Client: The target is a C2 domain-containing protein from Oleaceae.

Target sequence: MVEEEPRAYLSVRLILARDIDGATMNLNGYRRRYQAILWVCPGDEYITDIAFGLPNPCWNCTSQFSIGIYEPYFLHVEVYRIGSKLDPGTSNGIVLVGKTRIPVPKLDHKICGSYVLVRPNYDAASGSGCIAEGQVVIGMETGRL

Starting minibinder: RVTITDEHLEEARKAYEEEPGKKVKFKDPDGKEFILSMEYDEDTNVVVLYLEHKGRRSKLAVN

Predicted complex (target, then binder):
């Protein structure tokens, strides 16, 4: 008797990041480690495996999210570098490399695109704004469950 | 890499209000040129901000 809200899925393929983390090449041959976190609704996050290497780490992974069909949804993607004592420039732990907030396509649509990663401009001299550096290549498909 | 200021974003918003899709050229503090534009995206039913730098146009979300 209770009518359930019509449900949709969002299928996300995170292929790779491109031109990220403009730090100089690693001095000791250390392959930098990158992990992404993806979500639509807080508390339902997909965390990727670690991808290695500047500047184009590749995950080529797929995740699915359950969404409704009556409001706009956004996919959040955050890319982090995982620090290491073997790479002293990263020994400060996990650092946000960039993030993006991607509108989810209409129901029964499939899109693929390159989305700019942004991060806060931590150099207070600018006062505000952001740094746009690198992109993620992401495919998204919506459908009915 | 380009640095996008709040003033750049406000100018892009004003350009959208005048004419959706209107491109606005900027230079960042390092002298790098880029273009911002905002337009309605039919695949997602929202207004999307685009960044064009070195001839490549990509979707940008700042929030």
């Amino acid at each position: 008797m209770v009518e359930e809200e019509p449900r949709a899925y969002l299928s996300v393929r995170l292929i790779l990041a491109r031109d990220i983390d403009g730090a100089t090449m690693n001095l000791n041959g250390y392959r930098r480690r990158y992990q992404a976190i993806l979500w639509v609704c807080p508390g339902d996050e997909y965390i990727t495996d670690i991808a290695f290497g500047l500047p184009n780490p590749c995950w080529n992974c797929t995740s699915q999210f359950s969404i409704g069909i009556y409001e706009p949804y956004f996919l959040h993607v955050e890319v982090y570098r995982i620090g290491s004592k073997l790479d002293p420039g990263t020994s400060n732990g996990i650092v946000l490399v960039g993030k993006t907030r991607i509108p989810v396509p209409k129901l029964d649509h499939k899109i693929c695109g390159s989305y700019v990663l942004v991060r806060p401009n931590y150099d207070a001299a600018s006062g505000s704004g952001c740094i746009a550096e690198g992109q993620v290549v992401i495919g998204m498909e919506t459908g009915r469950l | 890499r380009v640095t996008i200021t709040d003033e750049h974003l406000e100018e892009a918003r004003k350009a959208y209000e005048e004419e959706p899709g209107k491109k606005v050229k900027f230079k960042d503090p390092d002298g790098k040129e880029f273009i911002l534009s905002m337009e309605y995206d039919e695949d997602t039913n929202v207004v999307v901000l685009y960044l064009e730098h070195k001839g490549r146009r990509s979707k940008l979300a700042v929030n």

Consultant: All structures and binding changes here are computed predictions, unconfirmed by measurement.

Client: The first trial pairs Asp6Tyr with Asn63Asp. The binder's helical Asp6 grazes target Ser128 and Gly129, and its loop residue Asn63 grazes target Lys99 and Arg101. What happens?

Consultant: Computed binding holds about level, so the starting design remains the baseline. Tyr6 rests on target Gly129 and Asp63 forms a salt bridge with target Arg101, without evident net benefit.

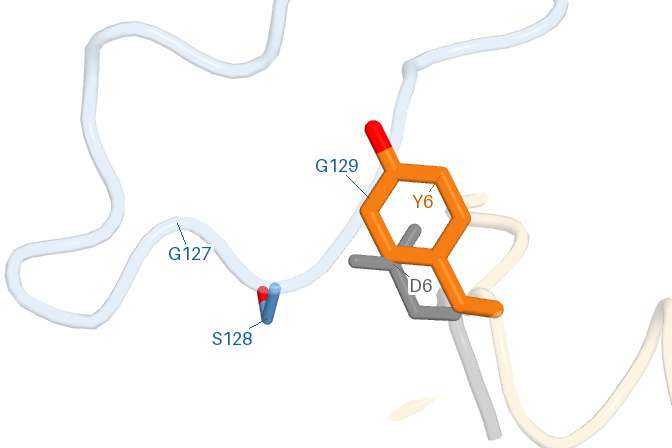
Asp6Tyr, with the old side chain gray, the new one orange, and target Gly127, Ser128 and Gly129 blue. Dashes in these pictures mark polar contacts in a single prediction; the text counts only contacts that most of the models share.

Client: What about Thr44Trp? The binder's Thr44 sits in a loop against target Pro103 and Val104.

Consultant: It ranks far worse and is dropped. The binder cannot be placed reliably; perhaps the bulky indole does not fit.

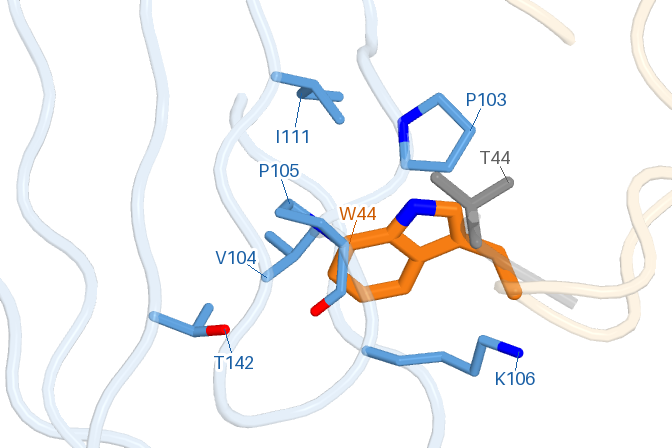
Thr44Trp overlaid on the baseline pose, near target Pro103 through Lys106.

Client: Arg1Gly changes the binder's first residue, which lies against target Ile131 and Glu133, near target Arg119.

Consultant: Predicted affinity rises, making this the baseline. Gly1 only brushes the target, while binder Arg56 gains a salt bridge with target Asp19. Removing repulsion between the neighboring arginines probably outweighs the lost packing.

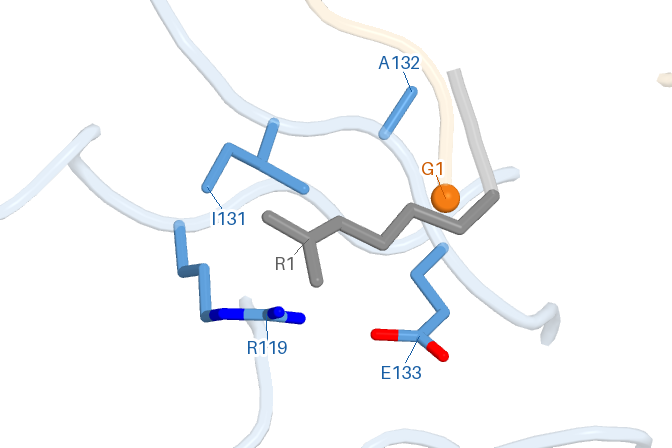
Arg1Gly with target Arg119, Ile131, Ala132 and Glu133.

Client: Next come Val2Leu and Ile4Ser, in the binder's first strand. Val2 and Ile4 make backbone hydrogen bonds with target Ala132 and Cys130 respectively, and Ile4 also leans on that alanine.

Consultant: Computed binding goes down sharply, and the baseline stays. No dependable binding geometry emerges. Losing two beta-branched residues may destabilize the strand, though neither substitution can be blamed alone.

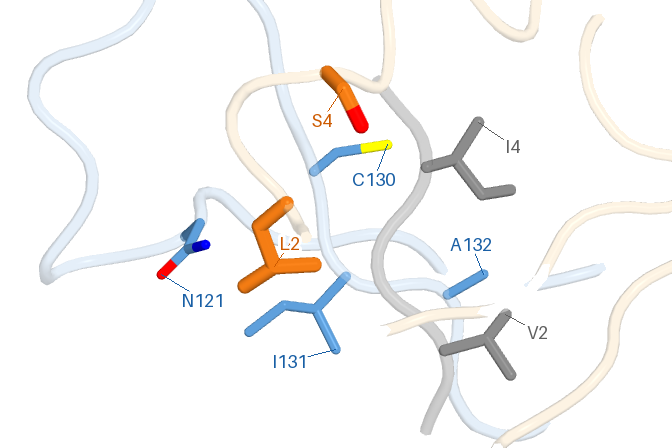
Val2Leu and Ile4Ser overlaid on the baseline pose, beside target Cys130, Ile131 and Ala132.

Client: And Asn45Asp with Lys59Ile? Asn45, in the binder's fourth strand, touches target Lys106. Lys59, in its fifth, lies on target Tyr115 and pairs with the backbone of target Ser114 and Val116.

Consultant: This is predicted to bind better, and both substitutions join the baseline. Ile59 keeps those contacts, while Asp45 hardly reaches Lys106. Binder Val62 gains packing on target Phe74 and Pro103, and binder Ala61 leaves target Arg101. Isoleucine may steady the strand, or aspartate complement the nearby lysine; their effects are not separated.

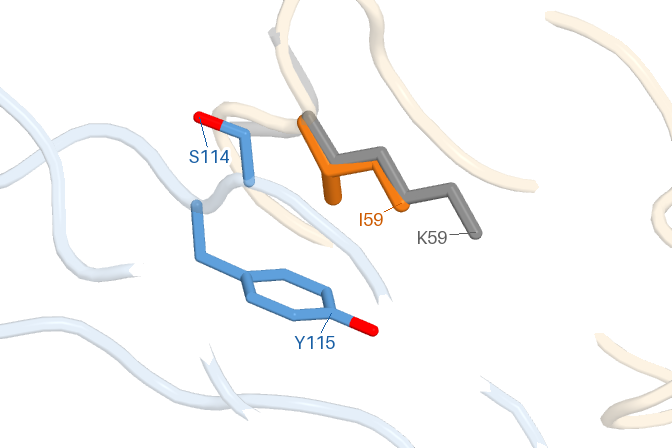
Lys59Ile beside target Ser114 and Tyr115.

Client: How does Thr44Ile fare? The binder's threonine now rests on target Pro103 and Pro105.

Consultant: Predicted affinity falls steeply, so threonine stays. Ile44 touches Pro103, but binder Glu42 and Asp43 lose their hydrogen bonds to target Lys106, and binder Ile4 leaves target Ala132. A larger, nonpolar side chain seems to displace the loop.

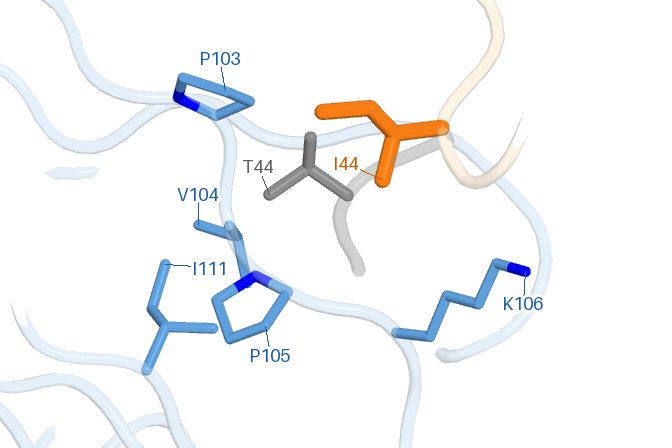
Thr44Ile with target Pro103 through Lys106 and Ile111.

Client: Ile59Asp alters the binder residue lying on target Tyr115 and paired with target Ser114 and Val116.

Consultant: It is predicted to be very harmful and is discarded. Asp59 retains those contacts, but binder Ser58 loses its hydrogen bond to target Ser114. Aspartate favors strands less than isoleucine or lysine and offers the tyrosine less hydrocarbon, which may explain the drop.

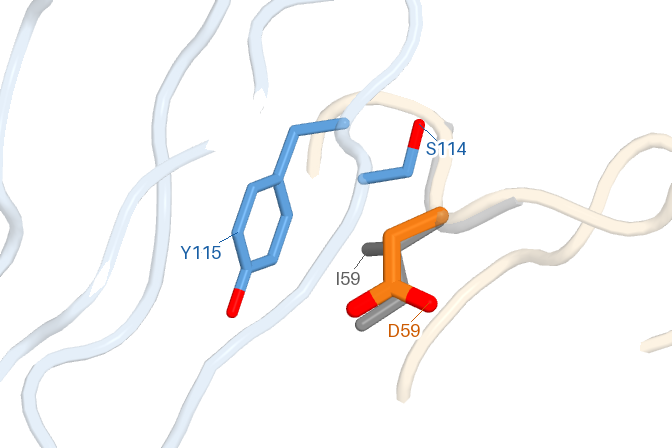
Ile59Asp beside target Ser114 and Tyr115.

Client: What of Asp45Arg with Leu51Phe, both in the binder's fourth strand? Asp45 skims target Lys106, and Leu51 contacts target Val116.

Consultant: The pair ranks about the same, and neither is kept. Arg45 lies against Lys106, and Phe51 reaches both Val116 and target Ala132. Binder Asp6 gains a hydrogen bond to target Gly129, binder Ala61 regains target Arg101, and binder Val62 loses its packing. Gains and losses may cancel.

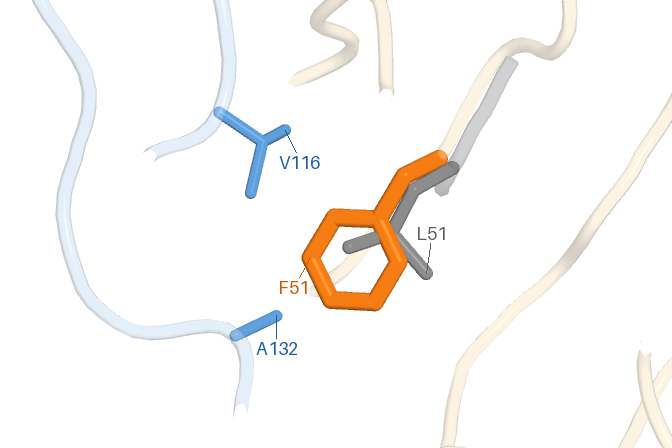
Leu51Phe with target Val116 and Ala132.

Client: Arg56Lys changes the binder's fifth-strand residue that forms a salt bridge with target Asp19.

Consultant: It is predicted to be harmless but no improvement, so arginine stays. Lys56 keeps the bridge, suggesting that either positive side chain serves.

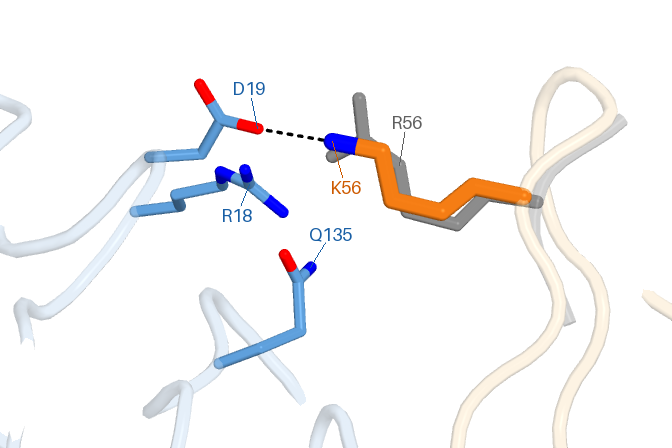
Arg56Lys near target Arg18, Asp19 and Gln135.

Client: And Ile4Lys with Ile59Leu? Binder Ile4 pairs with target Cys130 and touches Ala132; binder Ile59 runs along target Ser114, Tyr115 and Val116.

Consultant: The variant is predicted to bind far worse, leaving the baseline unchanged. Its placement is too uncertain to assign contacts. Both pairing strands lose a beta-branched residue, and one gains a charge beside a nonpolar contact; either substitution could be responsible.

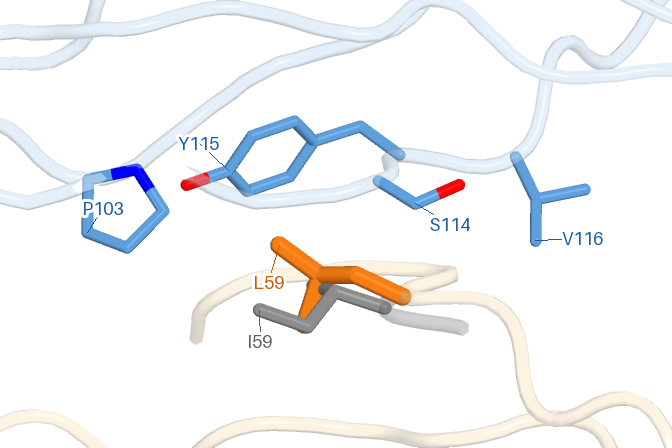
Ile59Leu overlaid on the baseline pose, near target Pro103, Ser114, Tyr115 and Val116.

Client: The next trial combines Thr44Tyr and Asp45Tyr. Binder Thr44 meets target Pro103 and Pro105, while binder Asp45 just reaches target Lys106.

Consultant: Computed binding goes far down, and both are dropped. Tyr44 contacts target Pro103 and Val104, hydrogen bonding to the latter's backbone, while Tyr45 finds no lasting partner. The binder loop's hydrogen bonds to Lys106 vanish, as does binder Ile4's packing. This resembles Thr44Ile, though Tyr45 may contribute.

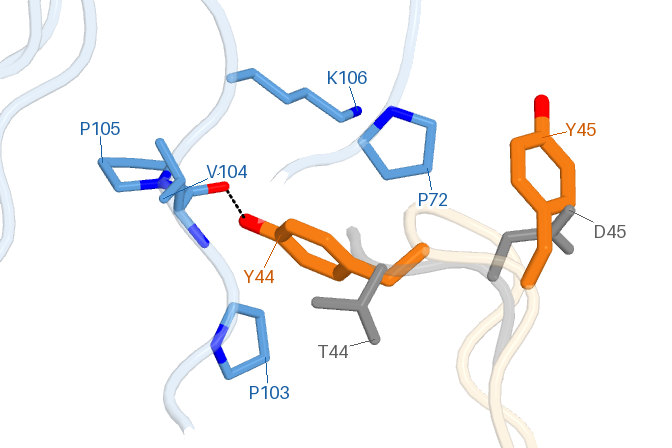
Thr44Tyr and Asp45Tyr near target Pro103 through Lys106, with the baseline overlaid on the new pose.

Client: What does Leu51Phe do alone, replacing the binder leucine that touches target Val116?

Consultant: It ranks better and enters the baseline. Phe51 spans target Val116 and Ala132, probably covering this nonpolar patch more fully. Again binder Ala61 regains target Arg101 and binder Val62 loses its packing. Asp45Arg therefore seems to cancel this benefit in the earlier pair, perhaps through positive charge beside target Lys106.

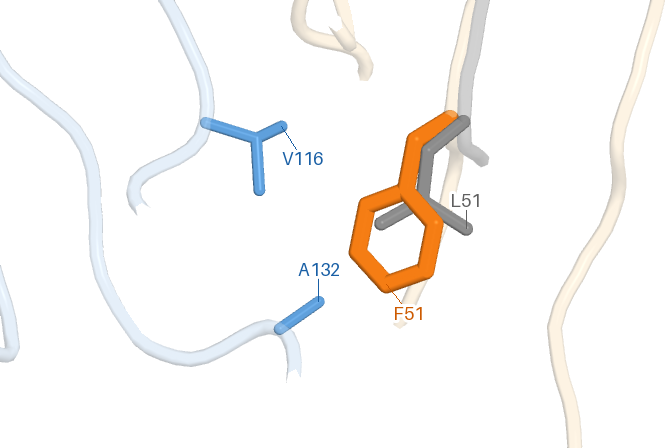
Leu51Phe beside target Val116 and Ala132.

Client: Ala61Phe changes a binder loop residue resting on target Arg101.

Consultant: Predicted affinity hardly moves, so alanine remains. Phe61 also reaches target Ile102, Pro103 and Tyr115; the contacts do not explain why this brings no gain.

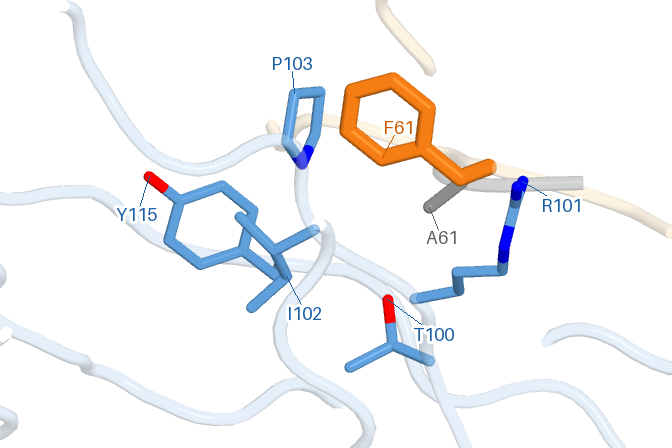
Ala61Phe with target Arg101, Ile102, Pro103 and Tyr115.

Client: And Leu60Pro? Binder Leu60 follows the fifth strand and leans on target Val116.

Consultant: That ranks much worse and is not kept. Pro60 still touches Val116, but binder Ser58 shifts onto that valine, losing its hydrogen bond and packing with target Ser114. Proline's constrained backbone likely distorts the adjoining strand.

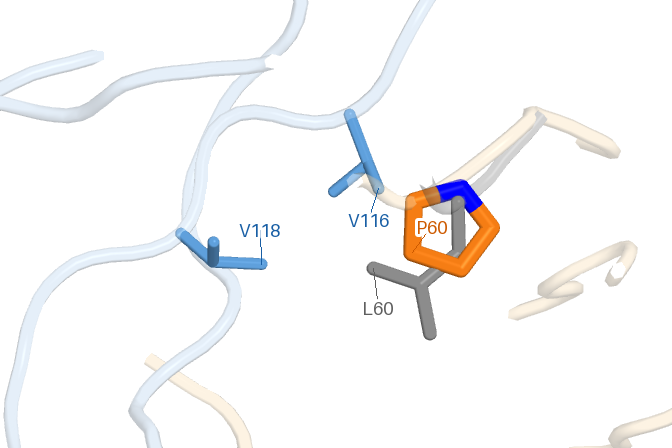
Leu60Pro near target Val116 and Val118.

Client: How about Asp6Tyr alone, where the binder's aspartate lightly touches target Ser128 and Gly129?

Consultant: Computed binding is essentially unchanged, and the baseline stands. Tyr6 makes no persistent target contact, suggesting that this position is peripheral.

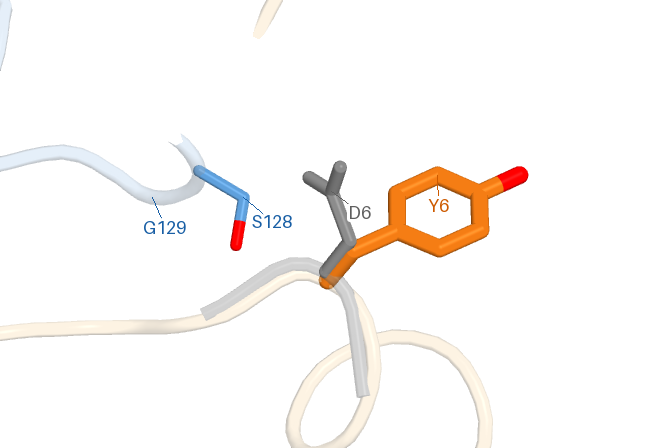
Asp6Tyr beside target Ser128 and Gly129.

Client: What does Thr44Ile do on this baseline, with binder Thr44 still against target Pro103 and Pro105?

Consultant: Again it is predicted to bind far worse and is dropped. Ile44 keeps only Pro105. Binder Asp43 loses its backbone bond with target Lys106 and its contact with target Ile111, and binder Val46 leaves Pro103. Loop displacement again seems likely.

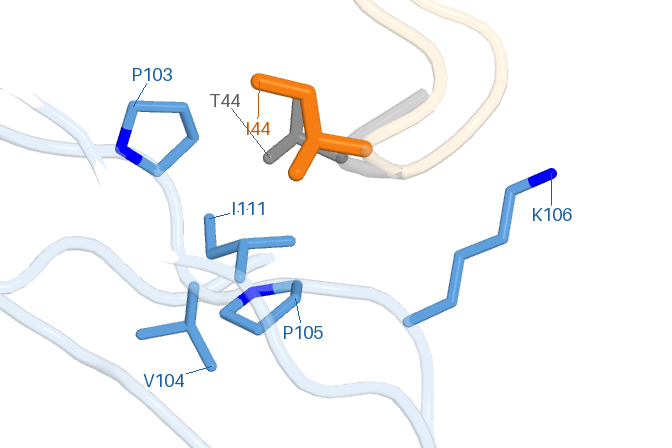
Thr44Ile near target Pro103 through Lys106 and Ile111.

Client: Which design ranks best overall?

Consultant: The one carrying Arg1Gly, Asn45Asp, Leu51Phe and Lys59Ile. It ranks far better than the start, and its interface is predicted with confidence.

Final sequence: GVTITDEHLEEARKAYEEEPGKKVKFKDPDGKEFILSMEYDEDTDVVVLYFEHKGRRSILAVN

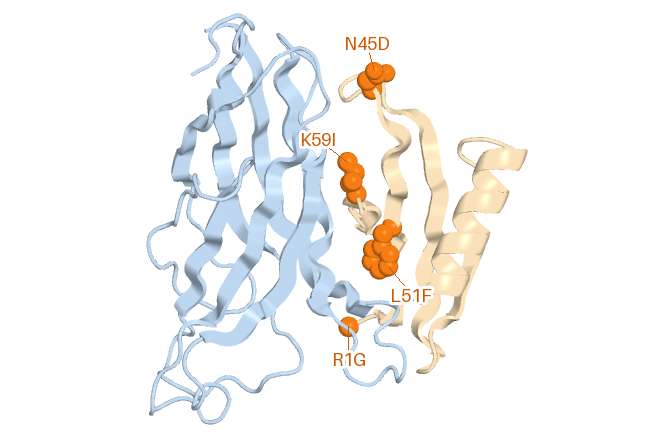
The final complex, with the target pale blue, the binder pale orange and the substituted side chains as orange spheres.

Client: What does this target want from a binder?

Consultant: The predictions favor backbone pairing at two sites: binder Val2 and Ile4 with target Ala132 and Cys130, and binder Ile59 with target Ser114 and Val116. Nonpolar, beta-branched side chains appear to suit both, with the binder's aromatic Phe51 bridging them and its Ser58 hydrogen bonding to target Ser114. They also favor small, polar threonine at binder position 44, preserving the loop's bonds to target Lys106, and accept arginine or lysine at position 56, facing target Asp19.

In the binder, they argue against larger residues at 44, aspartate at 59, proline at 60, and probably arginine at 1 or 45, near the target's positive charges. Both variants replacing Ile4 rank far worse, although each carries another substitution. Extra contacts at 6, 61 and 63 bring no evident predicted gain.